# Fitting a nanobody to an alpha/beta hydrolase

The site on this alpha/beta hydrolase family protein from Hyphomicrobiales is mostly nonpolar, with many glycines and alanines spread over helices, strands and loops. Burying such a surface is favorable, but any backbone amide or carbonyl that loses its water needs a new hydrogen-bond partner. A binder has to meet both demands at once.

Target sequence: MMGGRVASMIADEMLDAGKIAGLLCLGYPFHPPAKPTQLRTKHLAGLRTPTLIVQGTRDEFGTCDEVAGYELSDRIEILWLEDGDHDLKPRKSISGFSAADHLKTTAETVAAWAARLGA

Starting nanobody: QVQLVESGGGVVQPGRSLRLSCAASGSTRSINFEGWYRQAPGKQRELVASIIISTGKTNYADSVKGRFTISRDNSKNTMYLQMNSLKPEDTAVYYCYAAVFELFGGSILFFRIYWGQGTQVTVSS

Predicted complex (target, then binder):
Amino acid sequence: MMGGRVASMIADEMLDAGKIAGLLCLGYPFHPPAKPTQLRTKHLAGLRTPTLIVQGTRDEFGTCDEVAGYELSDRIEILWLEDGDHDLKPRKSISGFSAADHLKTTAETVAAWAARLGA
Amino acid sequence: QVQLVESGGGVVQPGRSLRLSCAASGSTRSINFEGWYRQAPGKQRELVASIIISTGKTNYADSVKGRFTISRDNSKNTMYLQMNSLKPEDTAVYYCYAAVFELFGGSILFFRIYWGQGTQVTVSS
């Protein structure tokens, strides 16, 4: 499947052409599962396109602890959903959060982010 | 894929009211957010009001809170901005906008903004 790496590689071109205003990533695939050294991040350090990444803290494609060490453009904002997996789903018995809680947080964050991009 | 047509601008005296309309056509079911921006001469474009289509939740700039009201008639795909107690500083070109998230692939969405042509609002004595 064409993934976030391809989108990030063409996004600045599309932004410059006036075709998009930003990227929204619901679970960015920073690396393949179980292969944390195979990073797909080289285009992210210089990304000019405003980007919101919504990521679960235990996402197997890039956990919160792993991503803390990455070089990312200041145009990238990350919403970390506590105990979320790659589908942004928490384990309610462990975290106290339901999937519905995280969906609500995501919707509110996305709306606020999008409103700022119109400026 | 989305076309926006504003109307309702004009010249009014301070303290009066205007109602702006923004009719949307095309792929209107894909619209996630709508709202109004304004741009005064020599100034940056600023957000005035917005509405989340799915929830009806609204947001306003501090400078217009209590005076302006955004609303939507879903059956007509038309958004309105009721502007009461107008002041000279409200003078600007007002643009409606519609924001769409378009799936690129996997979990990646492109964010697009469509703009109307703008309608002039002038508040002067």

Both chains are numbered sequentially, without an antibody numbering scheme. Every binding verdict here is computed from structures that are themselves predicted, and nothing is measured. Each step mutates the template, the best design so far, and is compared with it. Mutations always refer to the binder.

Step 1. G106P/L109F alters two CDR3 residues. Gly106 grazes the target's Met1, while Leu109 pairs backbones with the target's strand residue Leu24 and lies against Leu24 and Leu26. Predicted affinity is essentially unchanged, and the template stays. Pro106 has no consistent contact, and Phe109 reproduces the leucine's interactions, suggesting that this nonpolar patch accepts either side chain.

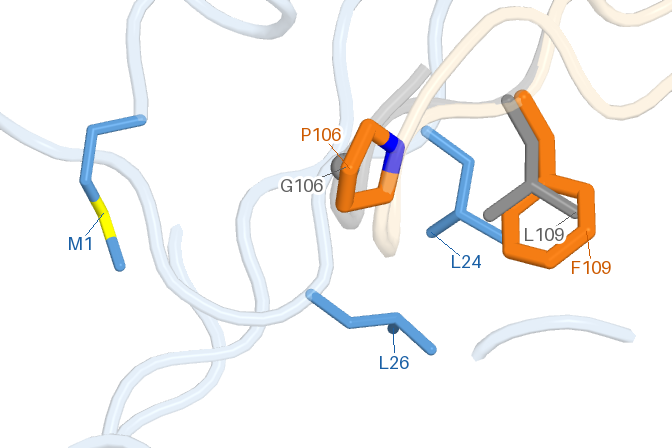
G106P/L109F beside target Met1, Leu24 and Leu26, with old side chains gray, new ones orange and target residues blue. Here and below, any dashes link polar atoms that lie close in one sampled model; the discussion ignores those that don't recur across predictions.

Step 2. S107T/L109N changes Leu109 again, along with Ser107, which hydrogen-bonds to the backbone of the target's Leu26 and Gly27. The variant underperforms badly in silico and is dropped. No reliable binding mode emerges. A polar asparagine may suit the target's leucines poorly, and branched threonine may crowd the strand, but the effects cannot be separated.

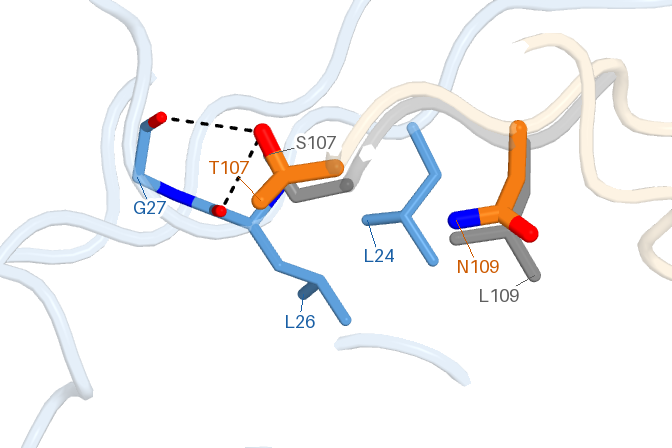
S107T/L109N with target Leu24, Leu26 and Gly27.

Step 3. F101V/F104G/S107F replaces Ser107 and two CDR3 rings. Phe101 rests on the target's Leu24, Val110 and Trp113, and Phe104 on its helical Val6, Ala7 and Ile10. Predicted affinity falls steeply, so the template stands. The placement is too uncertain to read contacts, though lost nonpolar coverage and added bulk beside the strand are both plausible causes.

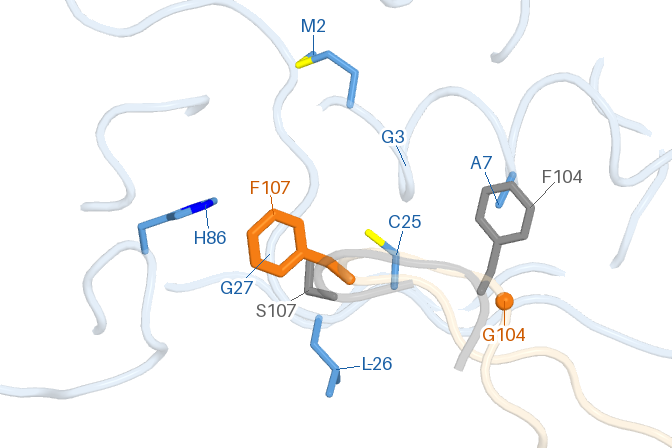
S107F and F104G near target Gly3, Ala7, Leu26 and Gly27.

Step 4. F33Y/L109F revisits Leu109 and adds a hydroxyl to CDR1's Phe33, which sits against the target's helical Ala111 and Ala114. This pair outperforms the template in silico and replaces it. Phe109 keeps the strand contacts, while Tyr33 keeps both alanines and hydrogen-bonds to the backbone of the target's Ala111. That bond may help, but it does not recur consistently in later models, and neither mutation is tested alone.

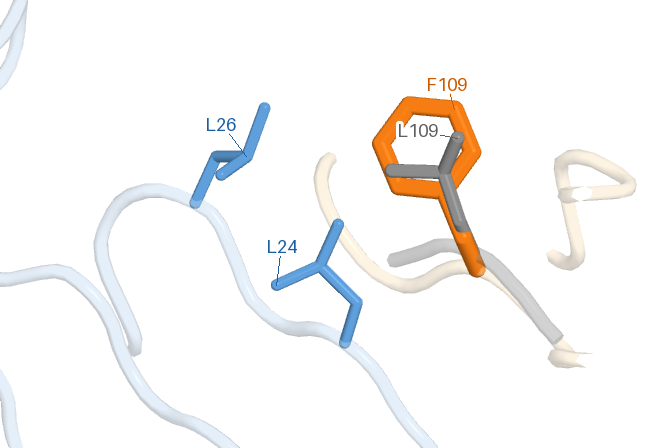
L109F against target Leu24 and Leu26.

Step 5. A99V/S107G/F111A falls within CDR3. Ala99 has no regular partner, and Ser107 bonds to the target's Leu26. Phe111 pairs backbones with the target's Ala21 and Gly22 and also contacts its Trp113, Ala114 and Leu117. Predicted affinity rises, and all three mutations are carried forward. Gly107 and the binder's Ala111 preserve the backbone pairing, Val99 brushes the target's Ala114 and Leu117, and binder Phe110 gains the target's Ile10. Smaller side chains may let the loop settle more comfortably against the strand.

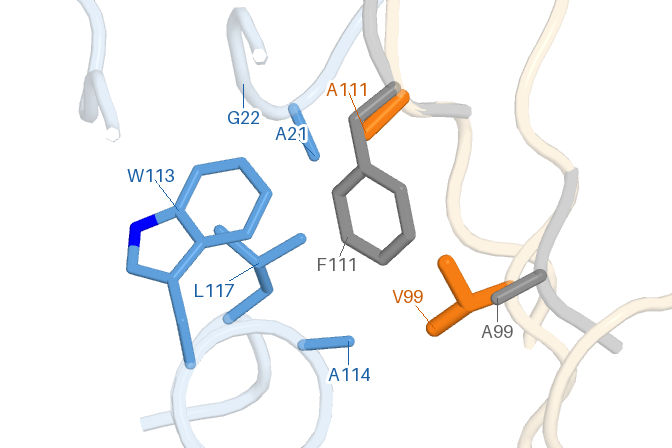
F111A and A99V with target Ala21, Gly22, Trp113, Ala114 and Leu117.

Step 6. Y33W/S50Y enlarges Tyr33, on the target's Ala111 and Ala114, and CDR2's Ser50, which just reaches its Ala115. The design underperforms in silico and is set aside. Trp33 contacts the target's Val110 and Ala111, and Tyr50 covers its Ala111 and Ala115, but the binder's own Ala111 loses the target's Trp113. Two larger rings on one helix may push CDR3 out of position.

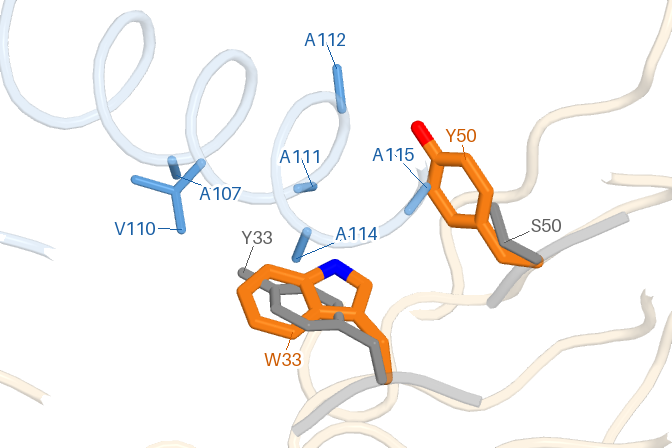
Y33W/S50Y along target Val110, Ala111, Ala114 and Ala115.

Step 7. V99M/R112W changes Val99, lightly touching the target's Ala114 and Leu117, and CDR3's Arg112, which hydrogen-bonds to the backbone of the target's Lys19. Predicted affinity falls, leaving the template in place. Met99 meets Leu117, and Trp112 spreads over the target's Met14, Lys19 and Ile20. However, the arginine's bond disappears, as do bonds from framework Tyr37 and Arg45 to the target's Ala115 and Gly118. The new contacts apparently do not repay these losses.

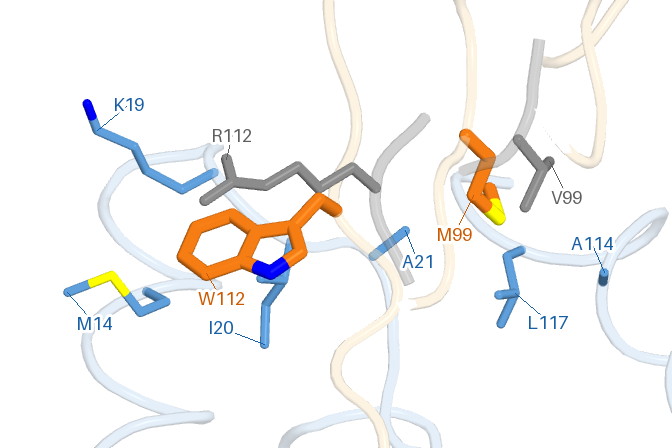
R112W and V99M near target Met14, Lys19, Ile20 and Leu117.

Step 8. F101Y/F110G adds a hydroxyl to Phe101, over the target's Leu24, Val110 and Trp113. It also removes the ring of CDR3's Phe110, nestled among the target's Ala7, Ile10, Met14, Ile20 and Leu23. Predicted affinity falls sharply, and neither mutation is kept. Tyr101 retains its partners, whereas Gly110 only skims the surface. Removing the ring from this hydrophobic pocket is the likelier cause, although a poorly placed hydroxyl could contribute.

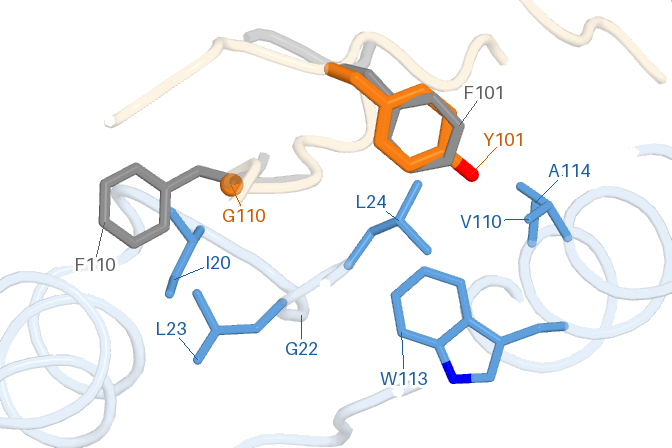
F110G and F101Y with target Ile20, Leu23, Leu24, Val110 and Trp113.

Step 9. Y97M/F104E/A111N involves three CDR3 residues. Tyr97 grazes the target's Ala115, Phe104 covers its Gly3, Val6 and Ala7, and the binder's Ala111 lies against its Gly22 and Trp113. In silico, the variant underperforms by a wide margin and is discarded. Asn111 keeps the alanine's contacts and Met97 remains peripheral, but Glu104 leaves the helix patch and only brushes the target's Met2. A carboxylate probably makes a poor cover for nonpolar residues.

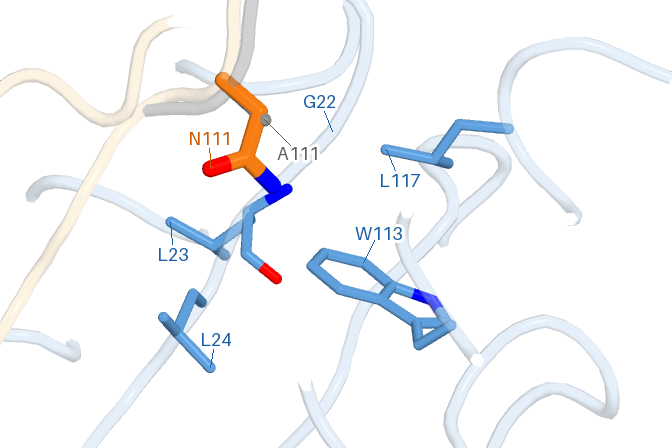
A111N beside target Gly22, Leu23 and Trp113.

Step 10. F104T/G107N/I113P changes Phe104 on the same helix, Gly107 paired with the target's Leu26, and CDR3's Ile113 on the target's Ala21. A large fall in predicted affinity leaves the template unchanged. Asn107 adds a hydrogen bond to Leu26 and Pro113 still meets Ala21, but Thr104 holds only the target's Ala7. Reduced helix coverage or a proline-constrained loop may outweigh the extra bond.

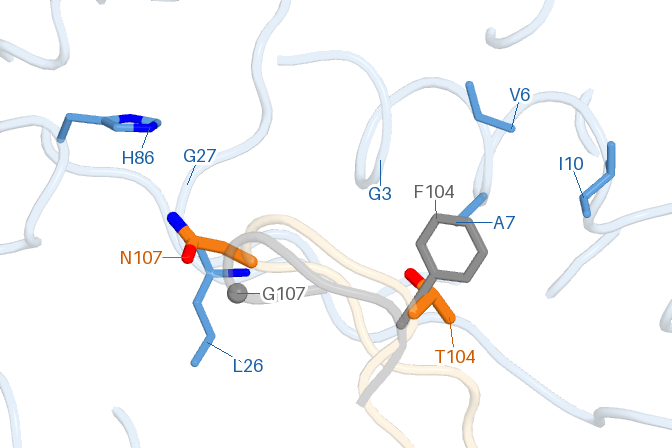
G107N and F104T with target Val6, Ala7, Leu26 and Gly27.

Step 11. F101L/I108V trims Phe101, on the target's Leu24, Val110 and Trp113, and CDR3's Ile108, on its Gly4 and Cys25. Predicted affinity rises, making this the new template. Leu101 touches the same partners only lightly, Val108 keeps both of its own, and binder Phe110 now reaches the target's Ala11. The contacts do not clearly explain the gain, though less bulk may help Phe110 seat itself.

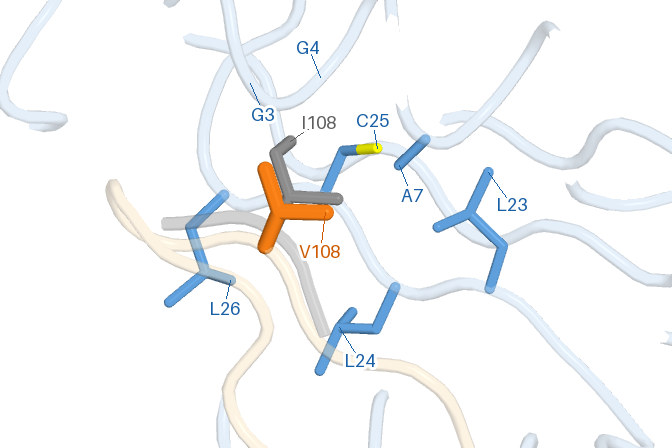
I108V near target Gly4, Ala7 and Cys25.

Step 12. Y97V/I113Y shrinks Tyr97, at the edge of the target's Ala115, and enlarges Ile113, on its Ala21. The result heavily underperforms in silico and is not retained. Val97 has no lasting contact. Tyr113 leaves Ala21 and hydrogen-bonds to the backbone of the target's Ala114 and Gly118, while binder Tyr33 slips from its usual alanines to Ala115. The new bonds seem to come at the cost of a shifted interface.

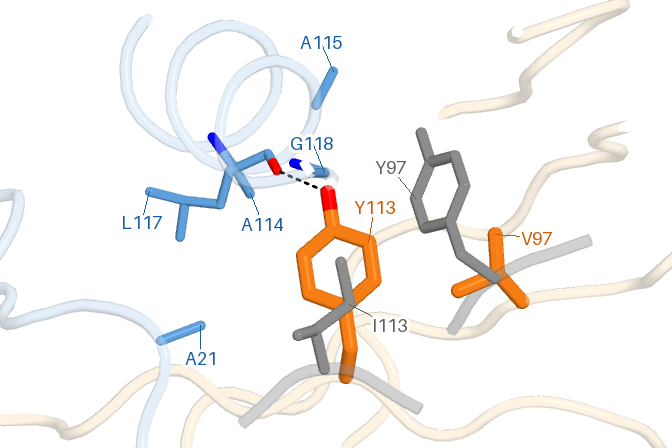
I113Y and Y97V with target Ala21, Ala114, Ala115 and Gly118.

Step 13. Y33R/G107D puts charges in place of Tyr33, on the target's Ala111 and Ala114, and Gly107, paired with its Leu26. Predicted affinity falls a long way, so the template holds. Asp107 keeps the pairing, but Arg33 trades nonpolar contact for bonds to the backbone of the target's Ala114, Ala115 and Leu117. Binder Tyr37 loses its bonds to the target's Ala115 and Ala119. Neither new charge finds a salt bridge, which probably makes shedding water costly.

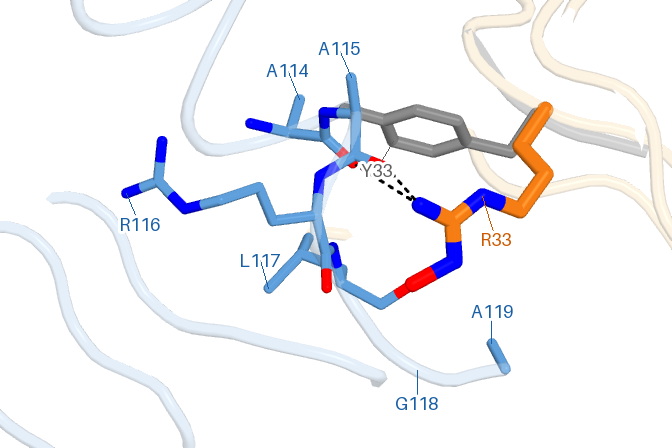
Y33R near target Ala114, Ala115 and Leu117, with the old binder laid onto the new pose.

Step 14. Y33I/A111S removes the Tyr33 ring from the target's alanines and adds a hydroxyl to the binder's Ala111, beside the target's Gly22 and Trp113. The pair underperforms in silico and goes no further. Ile33 keeps both alanine contacts, while Ser111 gains a bond to the Gly22 backbone but loses Trp113. Nonpolar contact may be worth more here, or isoleucine may cover the helix less well than a ring.

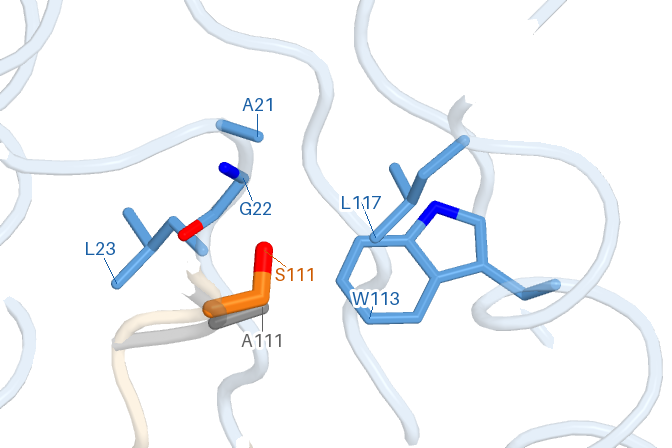
A111S with target Ala21, Gly22 and Trp113.

Step 15. L101K/F109W changes Leu101, lightly touching the target's Leu24, Val110 and Trp113, and Phe109, on its Leu24 and Leu26. Predicted affinity falls markedly, and both mutations are dropped. Trp109 preserves the strand contacts, but Lys101 loses Trp113, and binder Tyr33 slides toward the target's Leu117 and Gly118. A charge in nonpolar surroundings is a likely burden, although tryptophan's bulk may also matter.

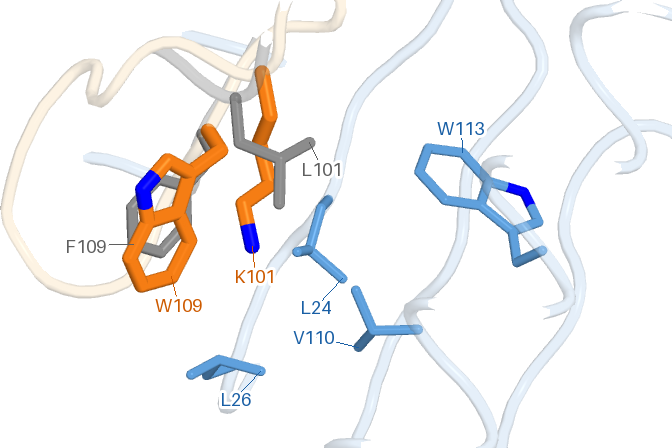
F109W and L101K with target Leu24, Leu26, Val110 and Trp113.

The best design comes from step 11 and carries F33Y/A99V/F101L/S107G/I108V/L109F/F111A. It far outperforms the starting nanobody in silico, and its interface is predicted with confidence.

Final sequence: QVQLVESGGGVVQPGRSLRLSCAASGSTRSINYEGWYRQAPGKQRELVASIIISTGKTNYADSVKGRFTISRDNSKNTMYLQMNSLKPEDTAVYYCYAVVLELFGGGVFFARIYWGQGTQVTVSS

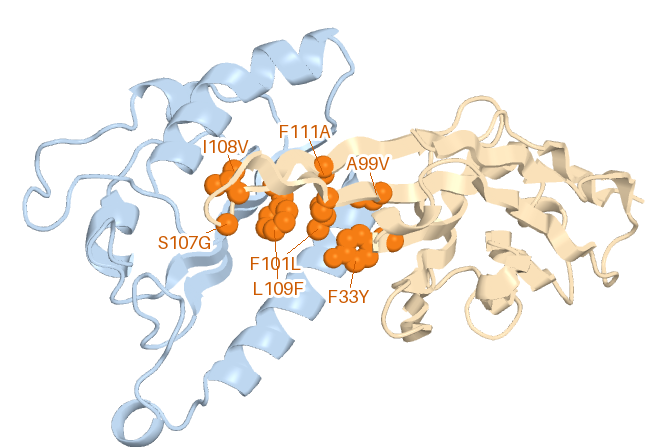
The final complex, with the target pale blue, the binder pale orange and side chains that differ from the start as orange spheres.

The predictions favor a CDR3 that pairs with the target's strand, with binder positions 107, 109 and 111 bonding to the backbone of Leu26, Leu24 and Ala21/Gly22, respectively. The preferred pattern mixes small and large side chains: glycine at 107, valine at 108, alanine at 111, and phenylalanine or leucine at 109. Phe110 fills the pocket between helix and strand, Phe104 covers the adjoining helix, and Leu101 and Ile113 supply modest nonpolar contact.

On the target's C-terminal helix, the models favor binder Tyr33 and Ile52 against alanines. Framework Tyr37 and Arg45 bond to the backbone near the chain's end, and binder Lys57 forms a salt bridge with the target's Glu108.

Because mutations come in groups, individual preferences remain inferences. The predictions argue against removing the rings at 104 and 110, placing unpaired charges on nonpolar patches, and adding bulk or hydrogen bonds that displace existing contacts.